# Side-chain swaps in a nanobody against a putative pre-16S rRNA nuclease

The target is a putative pre-16S rRNA nuclease from Bacillota: MSRVMGVDFGDVRTGIALSDPSGFLASTLCTITETDMKKVAAQVAALAAQHAVSAIVIGYPKNMNNTLGPRVEKTLAFRDELAGLTGCELVLRDERCTTISATRQLNDTNTRGKKRKAVLDAVAATIILQDYLDSMAR

The starting nanobody, numbered sequentially rather than by an antibody scheme: QVQLQESGGGLVQAGGSLRLSCAGSGRTDGIYHMAWFRQAPGKEREFVSSIIFIIGYIVYRDSVKGRFTIARDNAANAVYLQMNSLKPEDTAVYYCAAAKLFDPYAYWGQGTQVTVSS

In silico complex, binder last:
């Protein structure tokens, strides 16, 4: 199996996770700080190529009252931009408060500064990816 | 590198309990995500439970929810898996896995056998 990438797309910070080559355990790779969606997509595609990724899992927010709000629209636009840049399978993963709940269980994220925020964003991507990997492992 | 060592496996009657431990040694700084997997003969390795230390985020495979509990050792870089109400279908080799922050590599233990007789 090749690696799978998890992406927590955000307006300012986008968290990136990778699986091991066998597709069992997700771990953090990095956090991209960038507001330009096209630049984020280019960086994600480059990382996917660098790490020989076969699939990219993109979390999208189901907790927006299950409606297709502006954040879902931005995530779909990001997915479409990325599709033009990579041959990887793109998977949208419908999430149920997982990222928000995990972040809120932490101590105050603002007390630790920018490095802590980057860690937490990458951890959110880990959760998205691990949830996908576990659903595939049945 | 990180070395993981599982312990606590064995033979137990159905309905019984076992406690698995996984201890890390070596370059263990940055370990934030640990998990248990299992593999029965002739089957693919499957997820059992995981914990992300930074936020205390815990996940269980549906078939073990309410019976198994994952917990972090206070000494860090170690986890337990408390397995209660064991069933014959829980028979497998149980593997510990770990990941480090900003390191997209998974570290694996060698596994410990759990056998549940009816």
């Amino acid at each position: 199996m090749s690696r799978v990438m998890g992406v927590d797309f955000g307006d300012v910070r986008t968290g990136i996770a990778l699986s091991d080559p066998s597709g069992f355990l997700a771990s953090t790779l990095c956090t991209i700080t960038e507001t330009d969606m096209k630049k984020v997509a280019a960086q994600v595609a480059a990382l996917a190529a660098q790490h020989a990724v076969s699939a990219i899992v993109i979390g999208y927010p189901k907790n927006m009252n299950n409606t297709l709000g502006p954040r879902v629209e931005k995530t779909l636009a990001f997915r479409d931009e990325l599709a033009g840049l990579t041959g990887c399978e793109l998977v949208l993963r419908d999430e149920r408060c997982t990222t928000i709940s995990a972040t809120r269980q932490l101590n105050d994220t603002n007390t630790r500064g920018k490095k802590r925020k980057a860690v937490l964003d990458a951890v959110a991507a880990t959760i998205i990816l691990q949830d996908y990997l576990d659903s595939m492992a049945r | 590198q990180v070395q993981l060592q599982e312990s606590g496996g064995g033979l137990v009657q159905a309905g019984g309990s076992l406690r698995l431990s996984c201890a890390g040694s070596g370059r263990t700084d940055g370990i934030y995500h640990m998990a248990w997997f299992r593999q029965a003969p002739g089957k693919e390795r499957e997820f059992v439970s995981s914990i992300i230390f930074i936020i205390g985020y815990i996940v269980y495979r549906d078939s073990v929810k309410g019976r198994f509990t994952i917990a972090r050792d206070n000494a860090a870089n170690a986890v337990y898996l408390q397995m209660n109400s064991l069933k014959p279908e829980d028979t497998a080799v149980y593997y510990c896995a770990a990941a480090k922050l900003f390191d997209p590599y998974a570290y694996w233990g060698q596994g410990t056998q759990v056998t549940v007789s009816s």

All structures and outcomes here are computed predictions, and real binding may differ.

## Ile55 to asparagine, Phe102 to leucine

The variant with asparagine in place of Ile55 and leucine in place of Phe102 shows sharply reduced predicted binding. In CDR3, Phe102 lies against the target's Thr28, Cys30, Val119 and Ala122. Leucine keeps the backbone hydrogen bond to Thr28 but none of the packing, perhaps lacking the ring's reach. Ile55 in CDR2 only grazes the target, so I suspect the lost ring matters more.

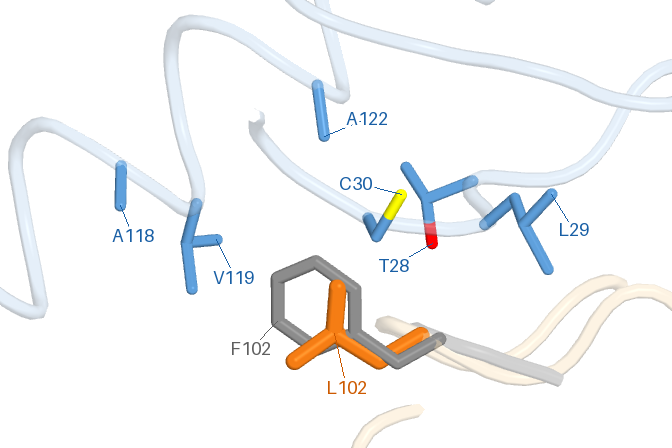
Leucine in place of Phe102 near Thr28, Cys30, Val119 and Ala122, with the old side chain gray, the new one orange and target residues blue. Here and below, any dashes link polar atoms that lie close in one sampled model; the text goes by what most predictions agree on, which may be fewer bonds.

## Tyr32 to serine, His33 to methionine

Serine in place of Tyr32 and methionine in place of His33, both in CDR1, bring a predicted affinity loss. Tyr32 hydrogen-bonds to the target's Thr126 and Thr28 backbone and packs against both residues and Val123; little serine holds none of this. Methionine retains histidine's packing on target Leu25 and Gln130 but drops its bond to the Ala26 backbone.

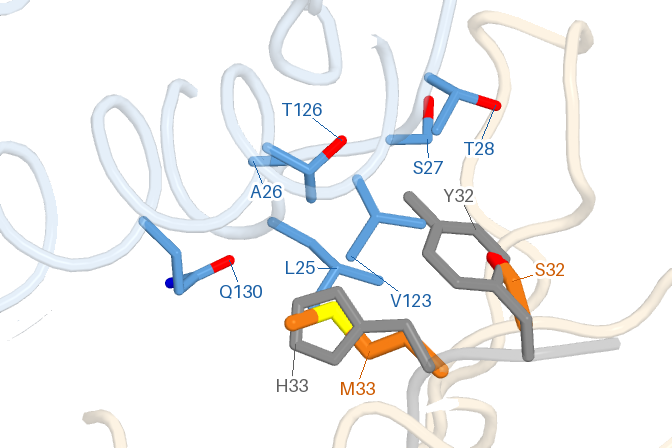
Serine at 32 and methionine at 33, with target Leu25, Ala26, Thr28 and Thr126.

## Tyr32 and Tyr57 to phenylalanine

With phenylalanine in place of both Tyr32 and Tyr57, the candidate is modelled as roughly equivalent to the parent sequence, still the starting design. Position 32 loses its hydrogen bonds but keeps its packing, and position 57 in CDR2 still rests on target Ile127. The rings seem to matter more than the hydroxyls. Neither swap is kept.

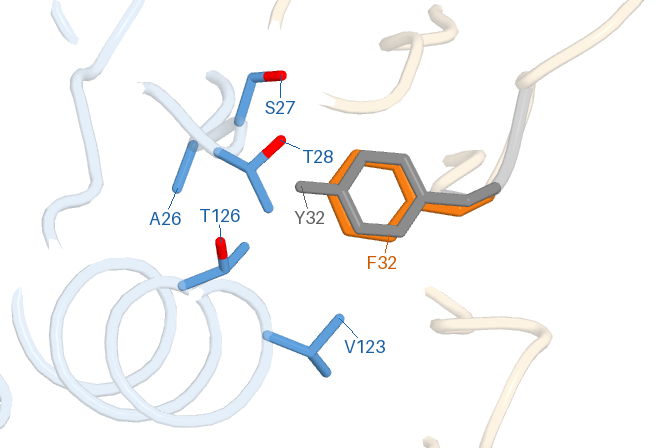
Phenylalanine in place of Tyr32, with target Ser27, Thr28, Val123 and Thr126.

## His33 to arginine, Tyr105 to alanine

Arginine in place of His33, with alanine in place of Tyr105, weakens predicted affinity. Arginine preserves the bond to target Ala26 but leaves Leu25, whose greasy side chain offers little to a charged group. The neighboring Tyr32 also loses its bond to target Thr126. Position 105 in CDR3 only brushes target Ser27 either way.

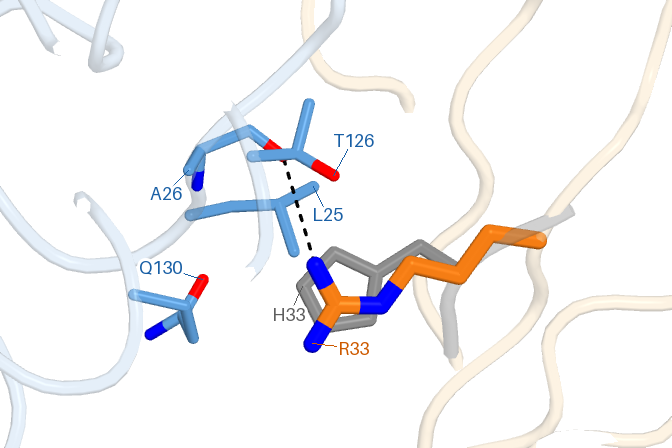
Arginine in place of His33, with target Leu25, Ala26 and Gln130.

## His33 to arginine, Gly56 to asparagine

Pairing arginine in place of His33 with asparagine in place of Gly56 gives greatly reduced predicted binding. The model finds no reliable placement for the nanobody, so there are no new contacts to read. Gly56 in CDR2 has no steady hold on the target to lose, and arginine is common to both this candidate and the previous one.

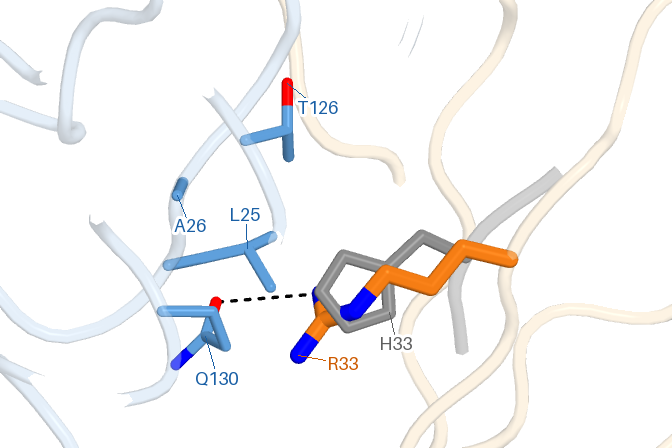
The arginine swap at 33, with target Leu25, Ala26, Thr126 and Gln130.

## Gly56 to asparagine, Ala106 to glycine

Asparagine in place of Gly56, with glycine in place of Ala106, yields a predicted affinity gain. Asn56 just reaches target Gln105, while glycine in CDR3 loosens alanine's packing on target Asp20 and Leu25. Elsewhere, the binder's Ile54 picks up target Val119 and its Ala97 picks up Leu25, though Phe102 loses some grip. A small resettling of the loops may be responsible, but the contacts don't clearly explain the gain. Both swaps enter the parent sequence.

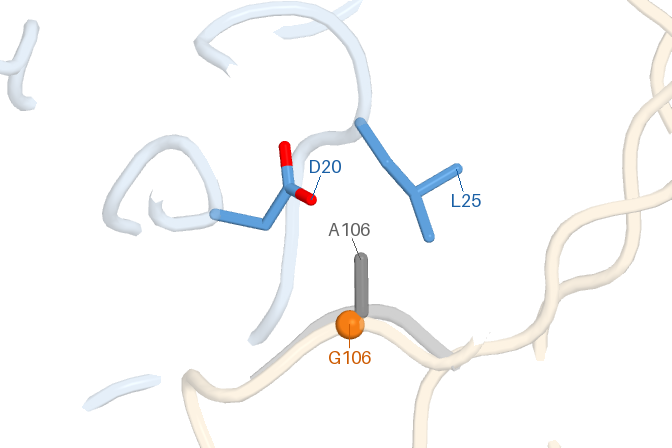
Glycine in place of Ala106, with target Asp20 and Leu25.

## Tyr32 to tryptophan, Gly106 to leucine

With tryptophan in place of Tyr32 and leucine in place of Gly106, the nanobody behaves as a severely compromised binder in the model. No convincing complex forms. Both swaps add bulk, one by target Thr28 and Thr126, the other by Asp20, Pro21 and Leu25, and either could crowd the interface.

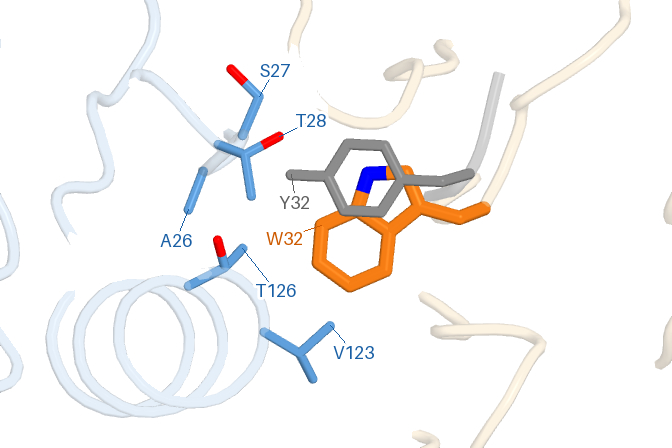
Tryptophan in place of Tyr32, with target Thr28, Val123 and Thr126.

## Tyr57 to serine, Ala99 to glutamate

Serine in place of Tyr57, with glutamate in place of Ala99, greatly weakens predicted affinity. Serine trades the ring's packing on target Thr98 and Ile127 for a hydrogen bond to Asp131. Ala99 in CDR3 sits against target Leu25 and Ser27; glutamate keeps Leu25 and bonds to the Ala26 backbone. But the nanobody shifts and Tyr32 loses its hydrogen bonds, so the new polar contacts look like poor compensation.

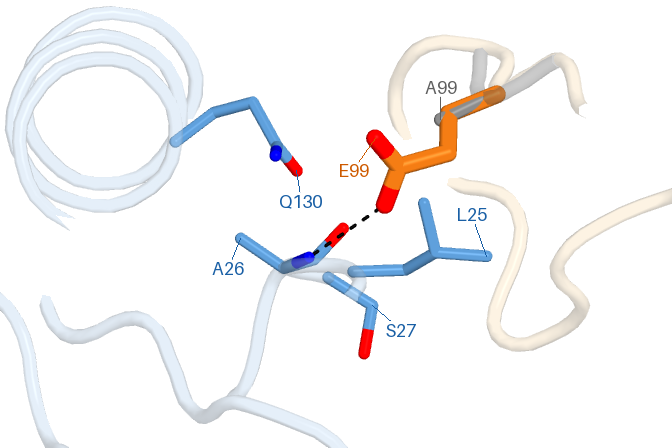
Glutamate in place of Ala99 near target Leu25, Ala26 and Ser27, with the old binder laid onto the new pose.

## Ala99 to tyrosine, Asp103 to serine

The variant with tyrosine in place of Ala99 and serine in place of Asp103 shows far lower predicted binding. It has no dependable pose. In the parent sequence, the backbone of Asp103 hydrogen-bonds to Ser27 and Thr28 on a target strand. Serine could in principle do likewise, so I suspect a ring at 99 holds the loop off that strand.

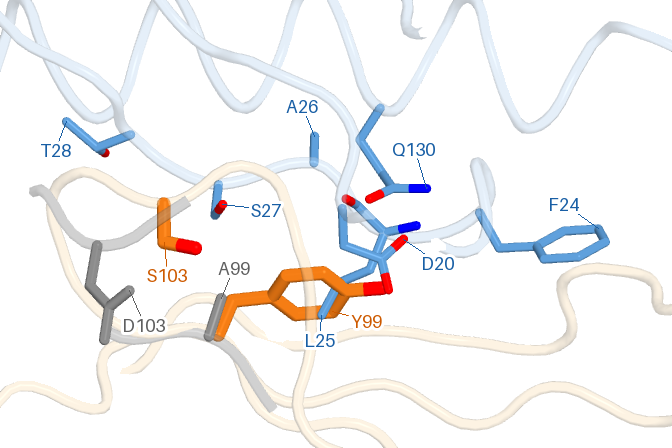
Tyrosine at 99 and serine at 103, laid onto the earlier design's pose, with target Leu25, Ser27 and Thr28.

## Tyr105 to threonine, Gly106 to alanine

Threonine in place of Tyr105 and alanine in place of Gly106 leave predicted affinity about level. Threonine gives up tyrosine's packing on target Pro21, while alanine regains Asp20 and Leu25. These may offset each other, or glycine may contribute little on its own. The parent sequence stays.

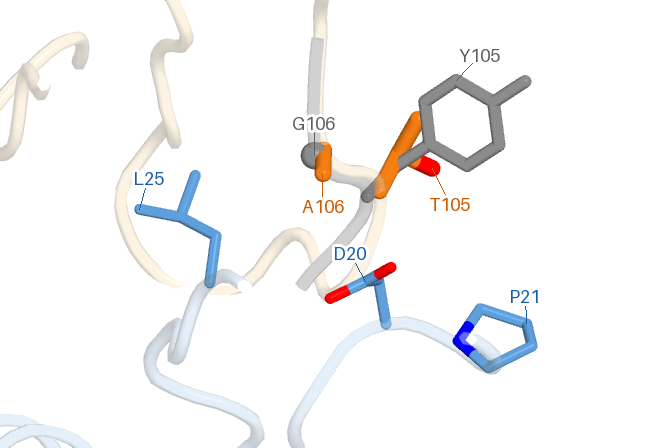
Threonine at 105 and alanine at 106, with target Asp20, Pro21 and Leu25.

## Ile55 to threonine, Tyr105 to isoleucine

With threonine in place of Ile55 and isoleucine in place of Tyr105, the candidate is predicted to bind much like the parent sequence. Threonine keeps target Leu106 but releases Ala102 and Val123, and Ile105 makes no lasting contact. Meanwhile the binder's Phe102 recovers target Thr28 and Val119. Both swapped positions appear tolerant, and neither change is kept.

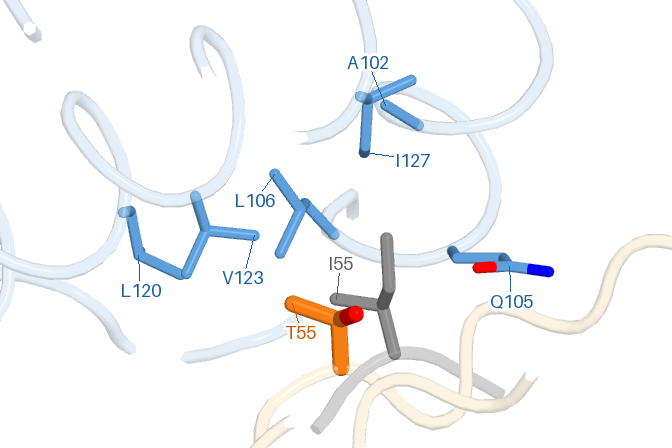
Threonine in place of Ile55, with target Ala102, Leu106 and Val123.

## Ile54 to lysine, Ala97 to leucine

Lysine in place of Ile54, with leucine in place of Ala97, sharply lowers predicted affinity. The model cannot settle on a complex. Lysine brings charge where CDR2 meets the target's hydrophobic Val119, and leucine adds bulk where a methyl group in CDR3 already reaches target Leu25. Either could be responsible.

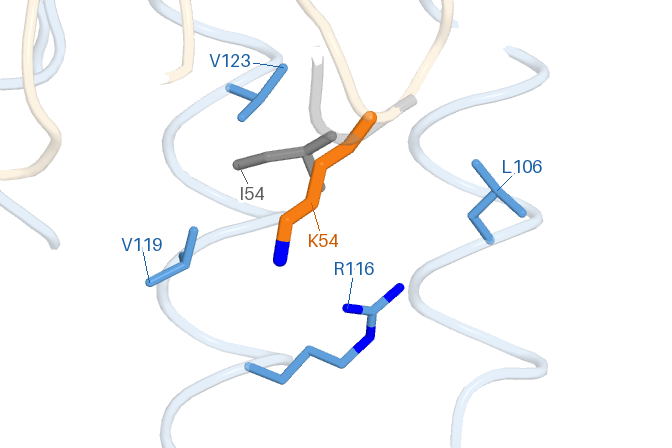
Lysine in place of Ile54, with target Leu106, Arg116, Val119 and Val123.

## Tyr32 to valine, Ala99 to glycine

The variant with valine in place of Tyr32 and glycine in place of Ala99 shows much weaker predicted binding. Neither smaller residue stays in touch with the target. The nanobody moves, with His33 losing target Ala26 and Gln130 and the framework's Phe37 leaving target Phe24. Removing bulk here seems to remove what positions the binder.

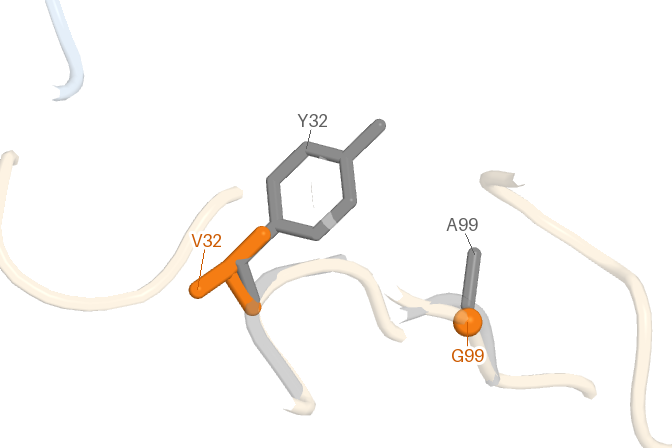
Valine at 32 and glycine at 99, with the old binder laid onto the new pose and no target residue close enough to draw.

## Ala99 to tryptophan, Pro104 to isoleucine

Tryptophan in place of Ala99 and isoleucine in place of Pro104 produce a large predicted affinity loss. Tryptophan still meets target Leu25 and Ser27, and isoleucine still meets Leu18 and Leu29, but proline's backbone bond to target Arg3 disappears. Tyr32 and His33 also let go of the target helix at Thr126 and Gln130, as though the larger residues lever CDR1 away.

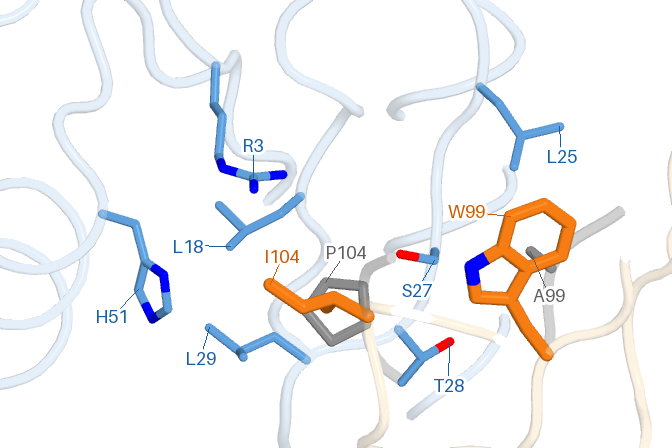
Tryptophan at 99 and isoleucine at 104, with target Arg3, Leu18, Leu25, Ser27 and Leu29.

## Ala99 to leucine, Asp103 to asparagine

With leucine in place of Ala99 and asparagine in place of Asp103, the candidate is modelled as a far poorer binder. The pose moves, leucine retains only target Ser27, and Asn103 merely skims Thr28, without the backbone hydrogen bonds. Even moderate bulk at 99 may disrupt the strand pairing, although aspartate could itself help shape the loop.

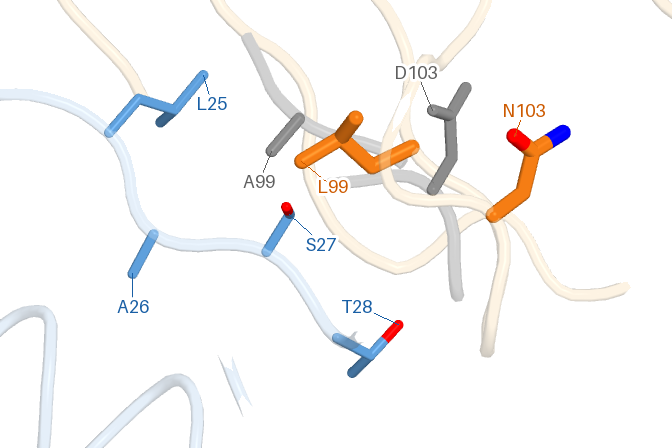
Leucine at 99 and asparagine at 103, with target Leu25, Ser27 and Thr28.

## His33 to serine, Ala97 to lysine

Serine in place of His33, with lysine in place of Ala97, strongly weakens predicted affinity. Serine loses histidine's bond to target Ala26 and its packing on Thr126 and Gln130. Lysine hardly engages target Leu25, plausibly because a long, charged chain suits that nonpolar spot poorly. The nanobody again shifts.

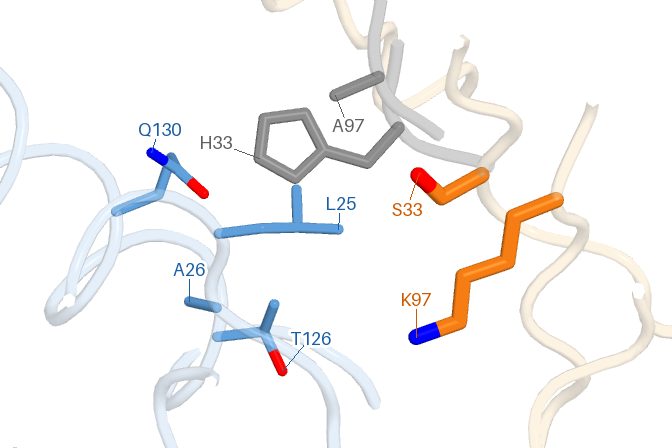
Serine at 33 and lysine at 97, with target Leu25, Ala26, Thr126 and Gln130.

## His33 to methionine, Tyr105 to aspartate

The variant with methionine in place of His33 and aspartate in place of Tyr105 shows improved predicted binding. Aspartate keeps the contact with target Pro21 and adds a salt bridge to Arg3. Methionine gives up histidine's contacts with target Ala26, Thr126 and Gln130 to lie on Leu25, which the framework's Phe37 now also reaches. Charge pairing and nonpolar packing may both help, and the earlier loss with methionine probably reflects its partner, Ser32. Both swaps are kept.

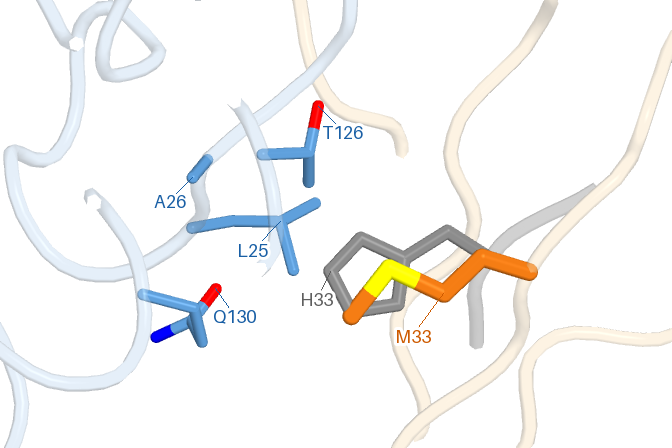
Methionine in place of His33, with target Leu25, Ala26, Thr126 and Gln130.

## The resulting design

The best design carries Met33, Asn56, Asp105 and Gly106. It has a confidently modelled interface and is predicted to bind far better than the start.

Its sequence: QVQLQESGGGLVQAGGSLRLSCAGSGRTDGIYMMAWFRQAPGKEREFVSSIIFIINYIVYRDSVKGRFTIARDNAANAVYLQMNSLKPEDTAVYYCAAAKLFDPDGYWGQGTQVTVSS

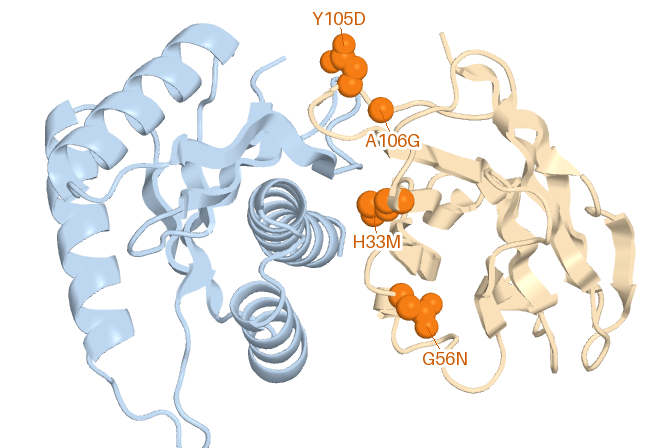
The final complex, with the target pale blue, the binder pale orange and the side chains that differ from the start as orange spheres.

## What this target wants

The predictions favor a CDR3 whose backbone hydrogen-bonds to the target's Ser27 and Thr28. In the binder, that goes with alanine at 99, phenylalanine at 102 against target Cys30 and Val119, aspartate at 103, and proline at 104 against target Leu18 and Leu29. Position 105 is fairly tolerant, but aspartate there can pair with target Arg3.

Binder position 32 appears to need a ring the size of tyrosine or phenylalanine. The target's Phe24 and Leu25 favor nonpolar company from Met33, Ala97 and the framework's Phe37 and Trp108. The target helix bearing Leu120, Val123 and Ile127 takes the hydrophobic side chains of binder Ile52, Ile54 and Tyr57.

The predictions argue against replacing Ala99, enlarging Ala97, going beyond alanine at 106, losing the rings at 32, 57 or 102, and putting a long positive side chain at 33 or 54. Every swap comes paired with another, so these preferences for single positions remain inferences.